A tryptophan on a helix of the target, a gamma-glutamylcyclotransferase family protein from Verrucomicrobiales, was the landmark of this site. Two helices of a 78-residue minibinder met around it, while an arginine, two glutamates and a second tryptophan on the target offered further partners.

Target sequence: MMSDLLFVYGALRKGASNNWRMEGACCLGSAEVLGILVKIDWYPGLVLKGDTRVKGEVYEVGADLLKKLDKFEGIGSQDEVEAEYHRIRIDVSLREEPTKAWVYEWLKGIEDYEVVHSGDWLSAMESDA

Starting binder: KPTLEEFLKFSEAELKKYPAFLSRRMLDNILDIQAEVAERRRGVEEATGDADKAAAEARLEQILGAARWYQENGWLPQ

Structure prediction before any mutation:
């Protein structure tokens, strides 16, 4: 049985600039994972080491949407210039129940990027003029 | 600074004239948004009935909001 749950923590989140890409997918609710969240540019990276509670949501995604997201994230290309993320399955806590979900984990180093210590990309992108 | 309508019509070559859009990821994102705007505008044109038209217009407003964000943030001085 195929289970295509996707944990999103950055630009795909509700309220973020690329959430439009999630149209048609059912948001199952808020979730968290432990990791390190960094600011790459207008988008973040997540590595699954460290102890920060990284905030996000889990969506149920169909195969067609997952293919589109993979293409946007550079998955499946063997060009070394384009492979910035990989998609892996991890345990997330959704509505107090562990479940398996895909996540786009950052493949490049994080040493040169600002760490988002709150674990919350939406707060980090908040515009306070 | 281009208007939103000018921004939505820029080709890849025109976008590449601006430093903010030299990133492959940013460029691909803008091209996807331009295509989605065109698709959702077609949906409004093809909608029949008030409810279907209202839903199509809401979808269009969503993508136009995303486009405005990038249009406003992509023209930073060099």
């Amino acid at each position: 049985m195929m289970s295509d749950l996707l944990f999103v923590y950055g630009a795909l989140r509700k309220g973020a600039s690329n959430n439009w890409r999630m149209e048609g997918a059912c948001c199952l609710g808020s979730a968290e994972v432990l990791g390190i969240l960094v600011k790459i540019d207008w988008y973040p990276g997540l590595v699954l080491k460290g102890d920060t509670r990284v905030k996000g949501e889990v969506y149920e995604v169909g195969a067609d949407l997952l293919k589109k997201l993979d293409k946007f994230e550079g998955i499946g290309s063997q060009d070394e210039v384009e492979a910035e993320y990989h998609r892996i399955r991890i345990d997330v806590s959704l509505r107090e129940e562990p479940t398996k979900a895909w996540v786009y984990e950052w493949l490049k180093g994080i040493e040169d990027y600002e760490v988002v210590h709150s674990g919350d990309w939406l707060s980090a992108m908040e515009s306070d003029a | 600074k281009p208007t939103l309508e000018e921004f939505l019509k820029f080709s890849e070559a025109e976008l590449k004239k601006y430093p903010a859009f030299l990133s492959r990821r940013m460029l691909d994102n803008i091209l996807d948004i331009q295509a989605e705007v065109a698709e959702r505008r077609r949906g409004v044109e093809e909608a029949t009935g008030d409810a279907d038209k209202a839903a199509a217009e809401a979808r269009l407003e969503q993508i136009l909001g995303a486009a405005r964000w990038y249009q406003e943030n992509g023209w930073l001085p060099q």

All structures and changes in binding described here were predicted by computation, and none was measured. Each step made replacements in the reference, the best design so far, and these were carried forward only if the variant ranked higher.

## Step 1: Asn29 and Arg59

The binder received alanine in place of Asn29 and methionine in place of Arg59. Asn29 had hydrogen-bonded to target Asn18 and Arg21, and Arg59 had formed a salt bridge with target Glu23. The variant ranked lower. Alanine only grazed the target, and methionine touched Glu23 without pairing its charge, so lost polar contacts were the likely cost.

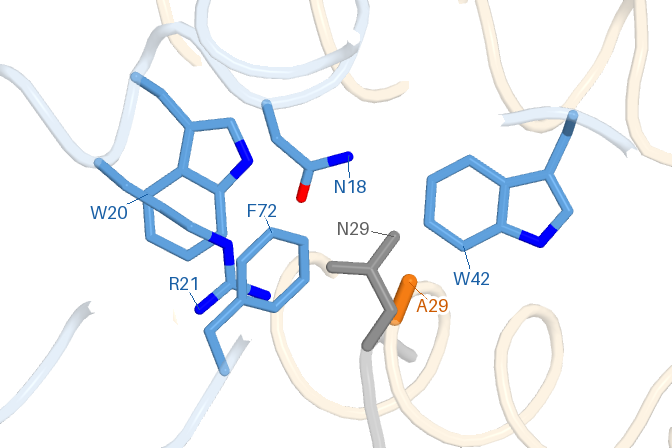
Alanine (orange) in place of binder Asn29 (gray), with target Asn18, Arg21 and Trp42 among the residues in blue. Each close-up shows one of several predicted models, with close polar atoms joined by dashes; the discussion ignores those that don't recur across predictions.

## Step 2: Asp32 and Arg59

Arginine went in place of Asp32 and tyrosine in place of Arg59, the salt-bridge partners of target Arg21 and Glu23, respectively. This design scored far below the reference and could not be placed reliably on the target. A positive charge facing Arg21 plausibly turned attraction into repulsion.

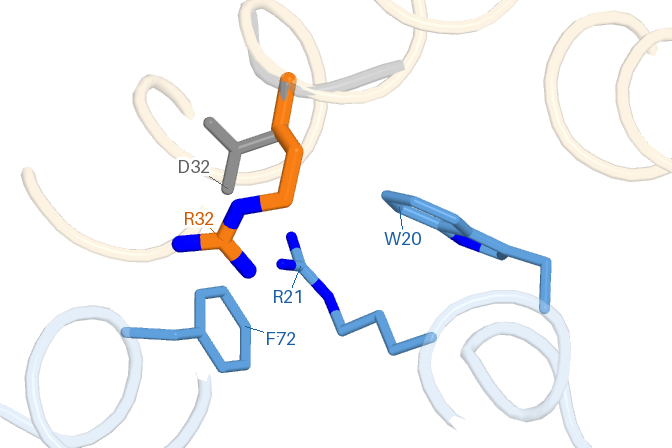
Arginine in place of Asp32, overlaid on the earlier pose beside target Trp20, Arg21 and Phe72.

## Step 3: Gln62 and Gly74

Glutamate was tried in place of Gln62, which lay against target Trp20, with phenylalanine in place of Gly74, which had no regular partner. The pair ranked higher and became the reference. Binder Arg25 gained a hydrogen bond to target Tyr85, but other hydrogen bonds disappeared, Glu62 sat near the like-charged target Glu23, and Phe74 made no lasting contact. These contacts did not explain the gain.

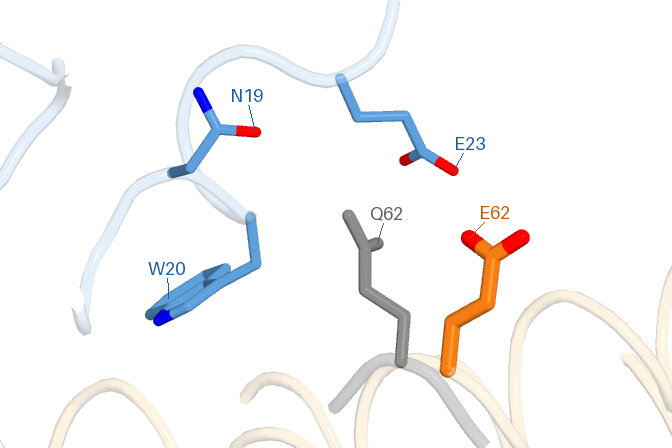
Glutamate in place of Gln62, near target Asn19, Trp20 and Glu23.

## Step 4: Arg59 and Ile63

This step put histidine in place of Arg59, which paired with target Glu23, and tyrosine in place of Ile63, which rested on target Trp20. It scored below the reference. Both new side chains hydrogen-bonded to Glu23, but its salt bridges to binder Arg59 and Arg40 were gone. Neutral donors were probably poor substitutes for positive charge.

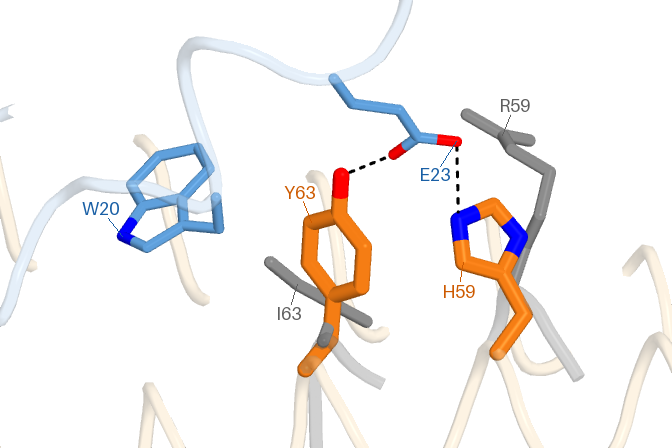
Tyrosine in place of Ile63 and histidine in place of Arg59, with target Trp20 and Glu23.

## Step 5: Arg25 and Pro77

Lysine came in place of Arg25, and arginine in place of the noncontacting Pro77. Arg25 had touched target Trp42 and Tyr43, paired with Glu73 and hydrogen-bonded to Tyr85. The variant ranked about level and was not kept. Lysine preserved the Glu73 salt bridge, and Arg77 formed another with target Asp41, perhaps offsetting the lost Trp42 and Tyr85 contacts.

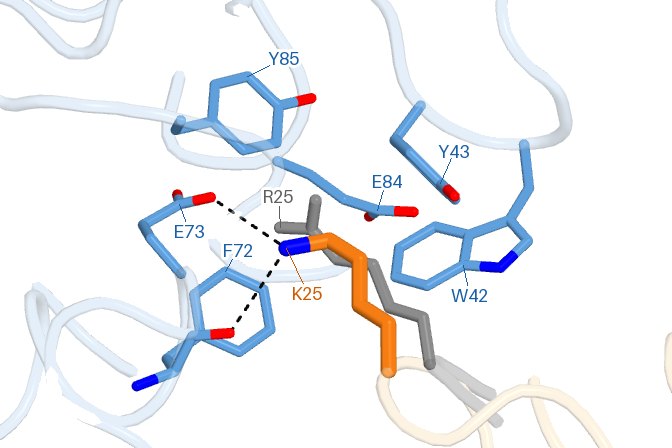
Lysine in place of Arg25, among target Trp42, Tyr43, Glu73 and Tyr85.

## Step 6: Arg25, Arg40 and Arg59

The replacements were valine in place of Arg25, methionine in place of Arg40 and isoleucine in place of Arg59. The first arginine had paired with target Glu73, the others with Glu23. The design ranked far lower, and its position on the target was uncertain, probably because both glutamates had lost their positive partners.

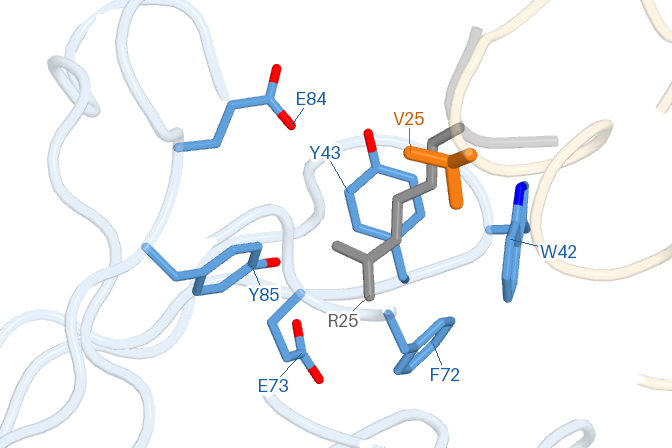
Valine in place of Arg25, near target Trp42, Tyr43 and Glu73.

## Step 7: Ser23 and Arg24

Phenylalanine stood in place of binder Ser23, which brushed target Trp42, and tyrosine in place of Arg24, which had no stable contact. The result scored below the reference. Neither ring engaged the target, and neighbouring Arg25 lost its bonds to target Glu73 and Tyr85, suggesting an indirect disturbance.

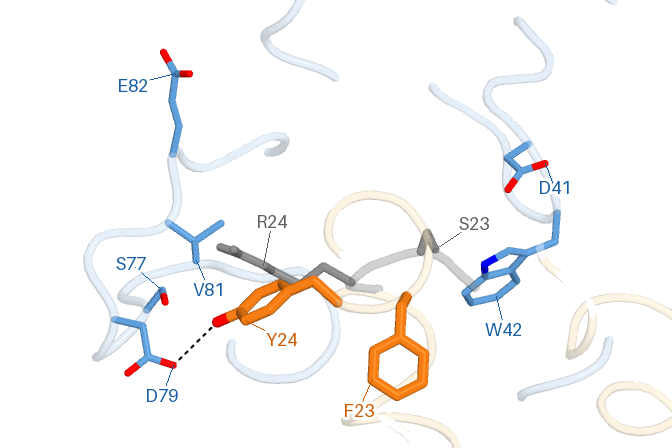
Tyrosine in place of Arg24 and phenylalanine in place of Ser23, with target Asp41, Trp42 and Asp79.

## Step 8: Arg24 and Ile63

Histidine in place of the unpartnered Arg24 accompanied tryptophan in place of Ile63, a neighbour of target Trp20. This combination ranked far lower, and no dependable complex emerged. The bulky indole may have crowded Trp20, although its effect was not isolated.

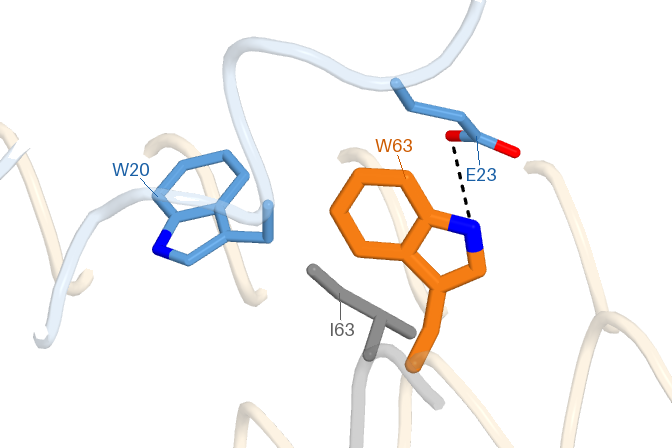
Tryptophan in place of Ile63, beside target Trp20 and Glu23.

## Step 9: Met26, Asn29 and Ile63

The binder took glutamate in place of Met26, aspartate in place of Asn29 and methionine in place of Ile63. On the target, the first two had touched Trp42, Asn29 also bonding to Arg21, and the third had touched Trp20. The variant scored below the reference. Asp29 paired with Arg21 and Met63 still reached Trp20, but Glu26 traded hydrophobic packing for a probably repulsive position near target Asp41.

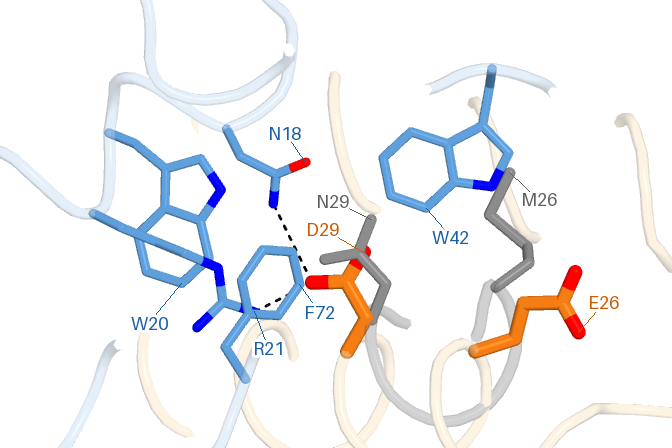
Aspartate in place of Asn29 and glutamate in place of Met26, with target Asn18, Arg21 and Trp42.

## Step 10: Arg25, Ile33 and Trp69

Phenylalanine went in place of Arg25, tryptophan in place of Ile33 and glutamine in place of Trp69. Their target partners had included Glu73, Trp20 and Trp42, respectively. The design ranked far lower and had no trustworthy binding geometry. Lost charge, crowding and lost aromatic packing could each have contributed.

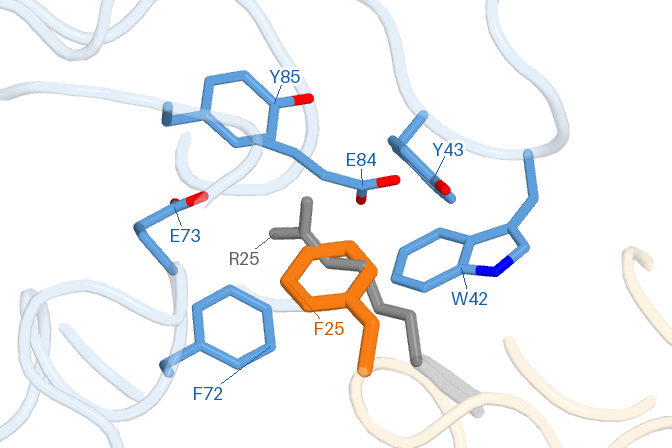
Phenylalanine in place of Arg25, near target Trp42, Tyr43 and Glu73.

## Step 11: Arg24, Ala35 and Tyr70

This step combined lysine in place of Arg24, glutamate in place of Ala35 and phenylalanine in place of Tyr70. Only Tyr70 had made steady contact, hydrogen-bonding to target Asn18 and Trp20. The variant scored above the reference and succeeded it. Phe70 settled against target Ser17 and Trp42, and binder Asn29 regained its hydrogen bond to Asn18. Removing the hydroxyl may have freed that partner, though the other two replacements could have helped without touching the target.

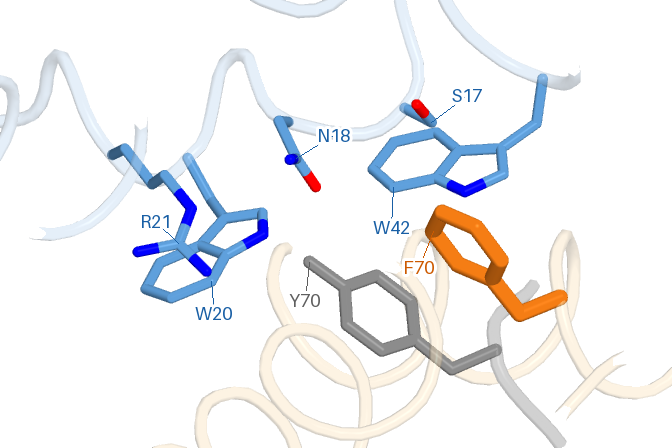
Phenylalanine in place of Tyr70, with target Ser17, Asn18, Trp20 and Trp42.

## Step 12: Arg25, Arg40 and Ile63

Phenylalanine was tested in place of Arg25, lysine in place of Arg40 and leucine in place of Ile63, which had engaged target Glu73, Glu23 and Trp20, respectively. Together they ranked lower. Lys40 and Leu63 kept their predecessors' contacts, while Phe25 lay among the target's aromatic rings without a salt bridge to Glu73, the likeliest loss.

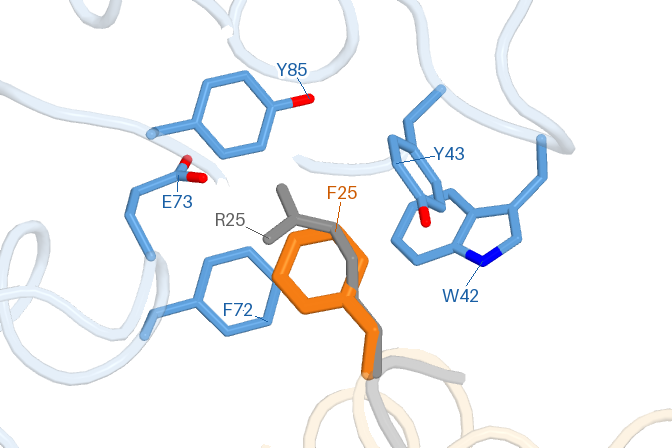
Phenylalanine in place of Arg25, among target Trp42, Tyr43, Phe72 and Glu73.

## Step 13: Asp32 and Glu36

Isoleucine came in place of Asp32 and leucine in place of Glu36. Both acids had flanked target Trp20, with Asp32 also pairing with Arg21 and Glu36 lying near Glu23. The variant scored far below the reference, with no convincing placement. Losing the Arg21 salt bridge presumably outweighed any relief of repulsion from Glu23.

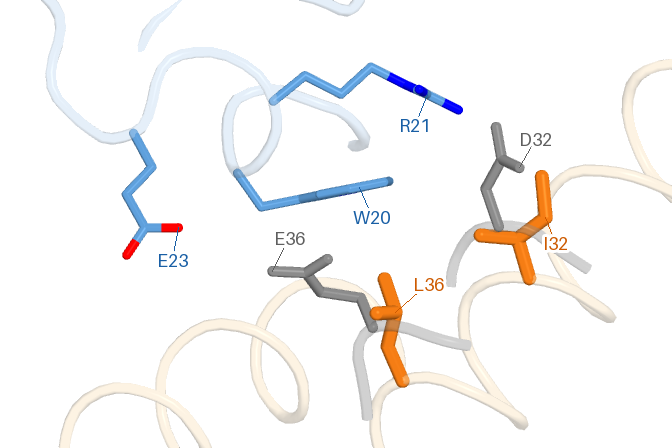
Isoleucine in place of Asp32 and leucine in place of Glu36, with target Trp20, Arg21 and Glu23.

## Step 14: Arg25, Arg40 and Phe70

Valine in place of Arg25 joined lysine in place of Arg40 and leucine in place of Phe70. The arginines had paired with target Glu73 and Glu23, and the ring had met target Ser17 and Trp42. This design ranked far lower, leaving the complex unresolved. Lysine preserved charge, so the smaller side chains at 25 and 70 were the stronger suspects.

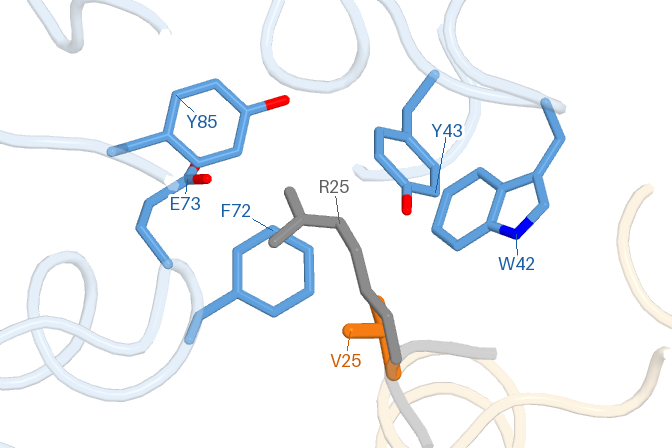
Valine in place of Arg25, beside target Trp42, Glu73 and Tyr85.

## Step 15: Lys24 and Arg40

Tryptophan went in place of Lys24, which had no steady partner, and lysine in place of Arg40, which paired with target Glu23. The variant scored below the reference. Lys40 kept the salt bridge, Trp24 touched target Gly74, and binder Arg25 exchanged one hydrogen bond for another. The contacts offered no clear cause.

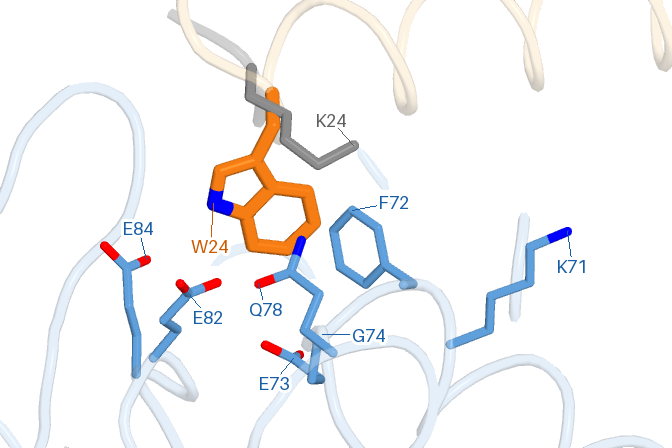
Tryptophan in place of Lys24, near target Phe72, Glu73 and Gly74.

## Step 16: Asn29, Glu36 and Ala66

The binder received valine in place of Asn29, phenylalanine in place of Glu36 and histidine in place of Ala66. Asn29 had bonded to target Asn18 and Arg21, while Glu36 lay against target Trp20 and Ala66 only skimmed it. The design ranked far lower. Both new rings reached Trp20, but valine retained only a contact with target Trp42. The added packing apparently could not make up for the missing hydrogen bonds.

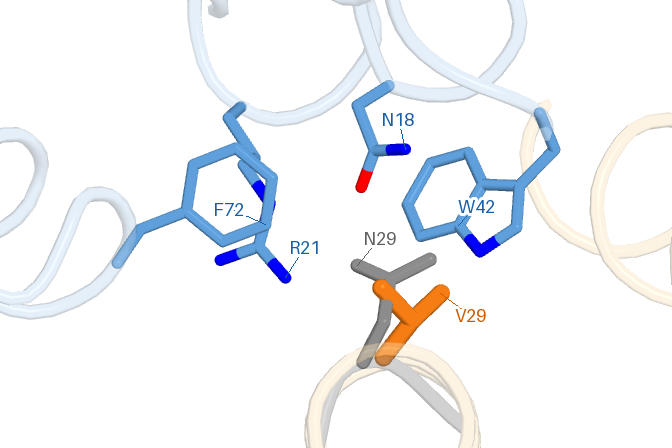
Valine in place of Asn29, with target Asn18, Arg21, Trp42 and Phe72.

## Step 17: Glu6 and Trp75

Alanine was tried in place of Glu6, in the binder's first helix, and leucine in place of Trp75, in a loop. Neither original residue had consistently touched the target. The variant ranked higher and became the reference. The new residues made no steady contact either, so the interface did not account for the improvement.

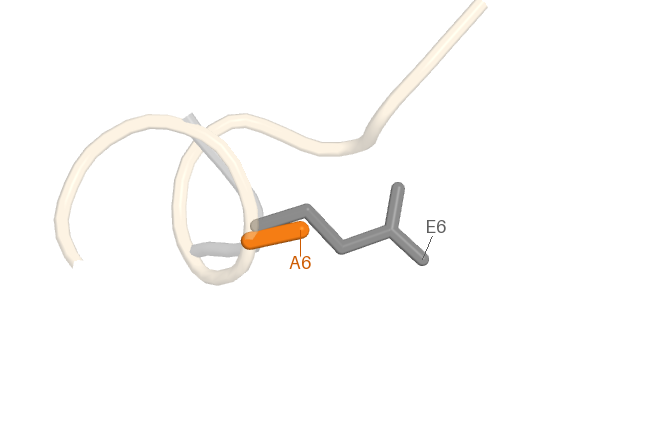
Alanine in place of Glu6, with no target residue close enough to show.

## What the predictions favored

The design from step 17 was the best overall and ranked far higher than the start. It carried Glu62 and Phe74 from step 3, Lys24, Glu35 and Phe70 from step 11, and Ala6 and Leu75 from step 17.

Final binder: KPTLEAFLKFSEAELKKYPAFLSKRMLDNILDIQEEVAERRRGVEEATGDADKAAAEARLEEILGAARWFQENFLLPQ

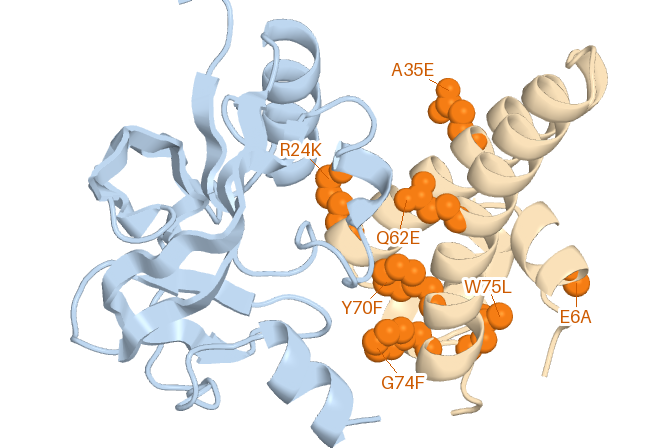
The final complex, with the target pale blue, the binder pale orange and side chains changed from the start as orange spheres.

In this confidently predicted complex, Lys24 paired with target Glu80 and Phe74 lay against target Trp42, contacts not seen when those residues were introduced. Because replacements always came in groups, none could be credited alone.

The predictions favored matched polar groups along the binder's third and fourth helices: a long positive side chain at 25 for target Glu73, asparagine at 29 for target Asn18 and Arg21, aspartate at 32 for Arg21, and positive charges at 40 and 59 for target Glu23. They also favored close packing around the target's two tryptophans, with binder Ile33 and Ile63 against Trp20, and binder Met26, Trp69 and Phe70 against Trp42.

The changes to avoid, by the same predictions, were hydrophobic substitutes for the salt-bridging residues or Asn29, a positive charge at 32, an acid at 26, and large aromatic rings at 24 or 63.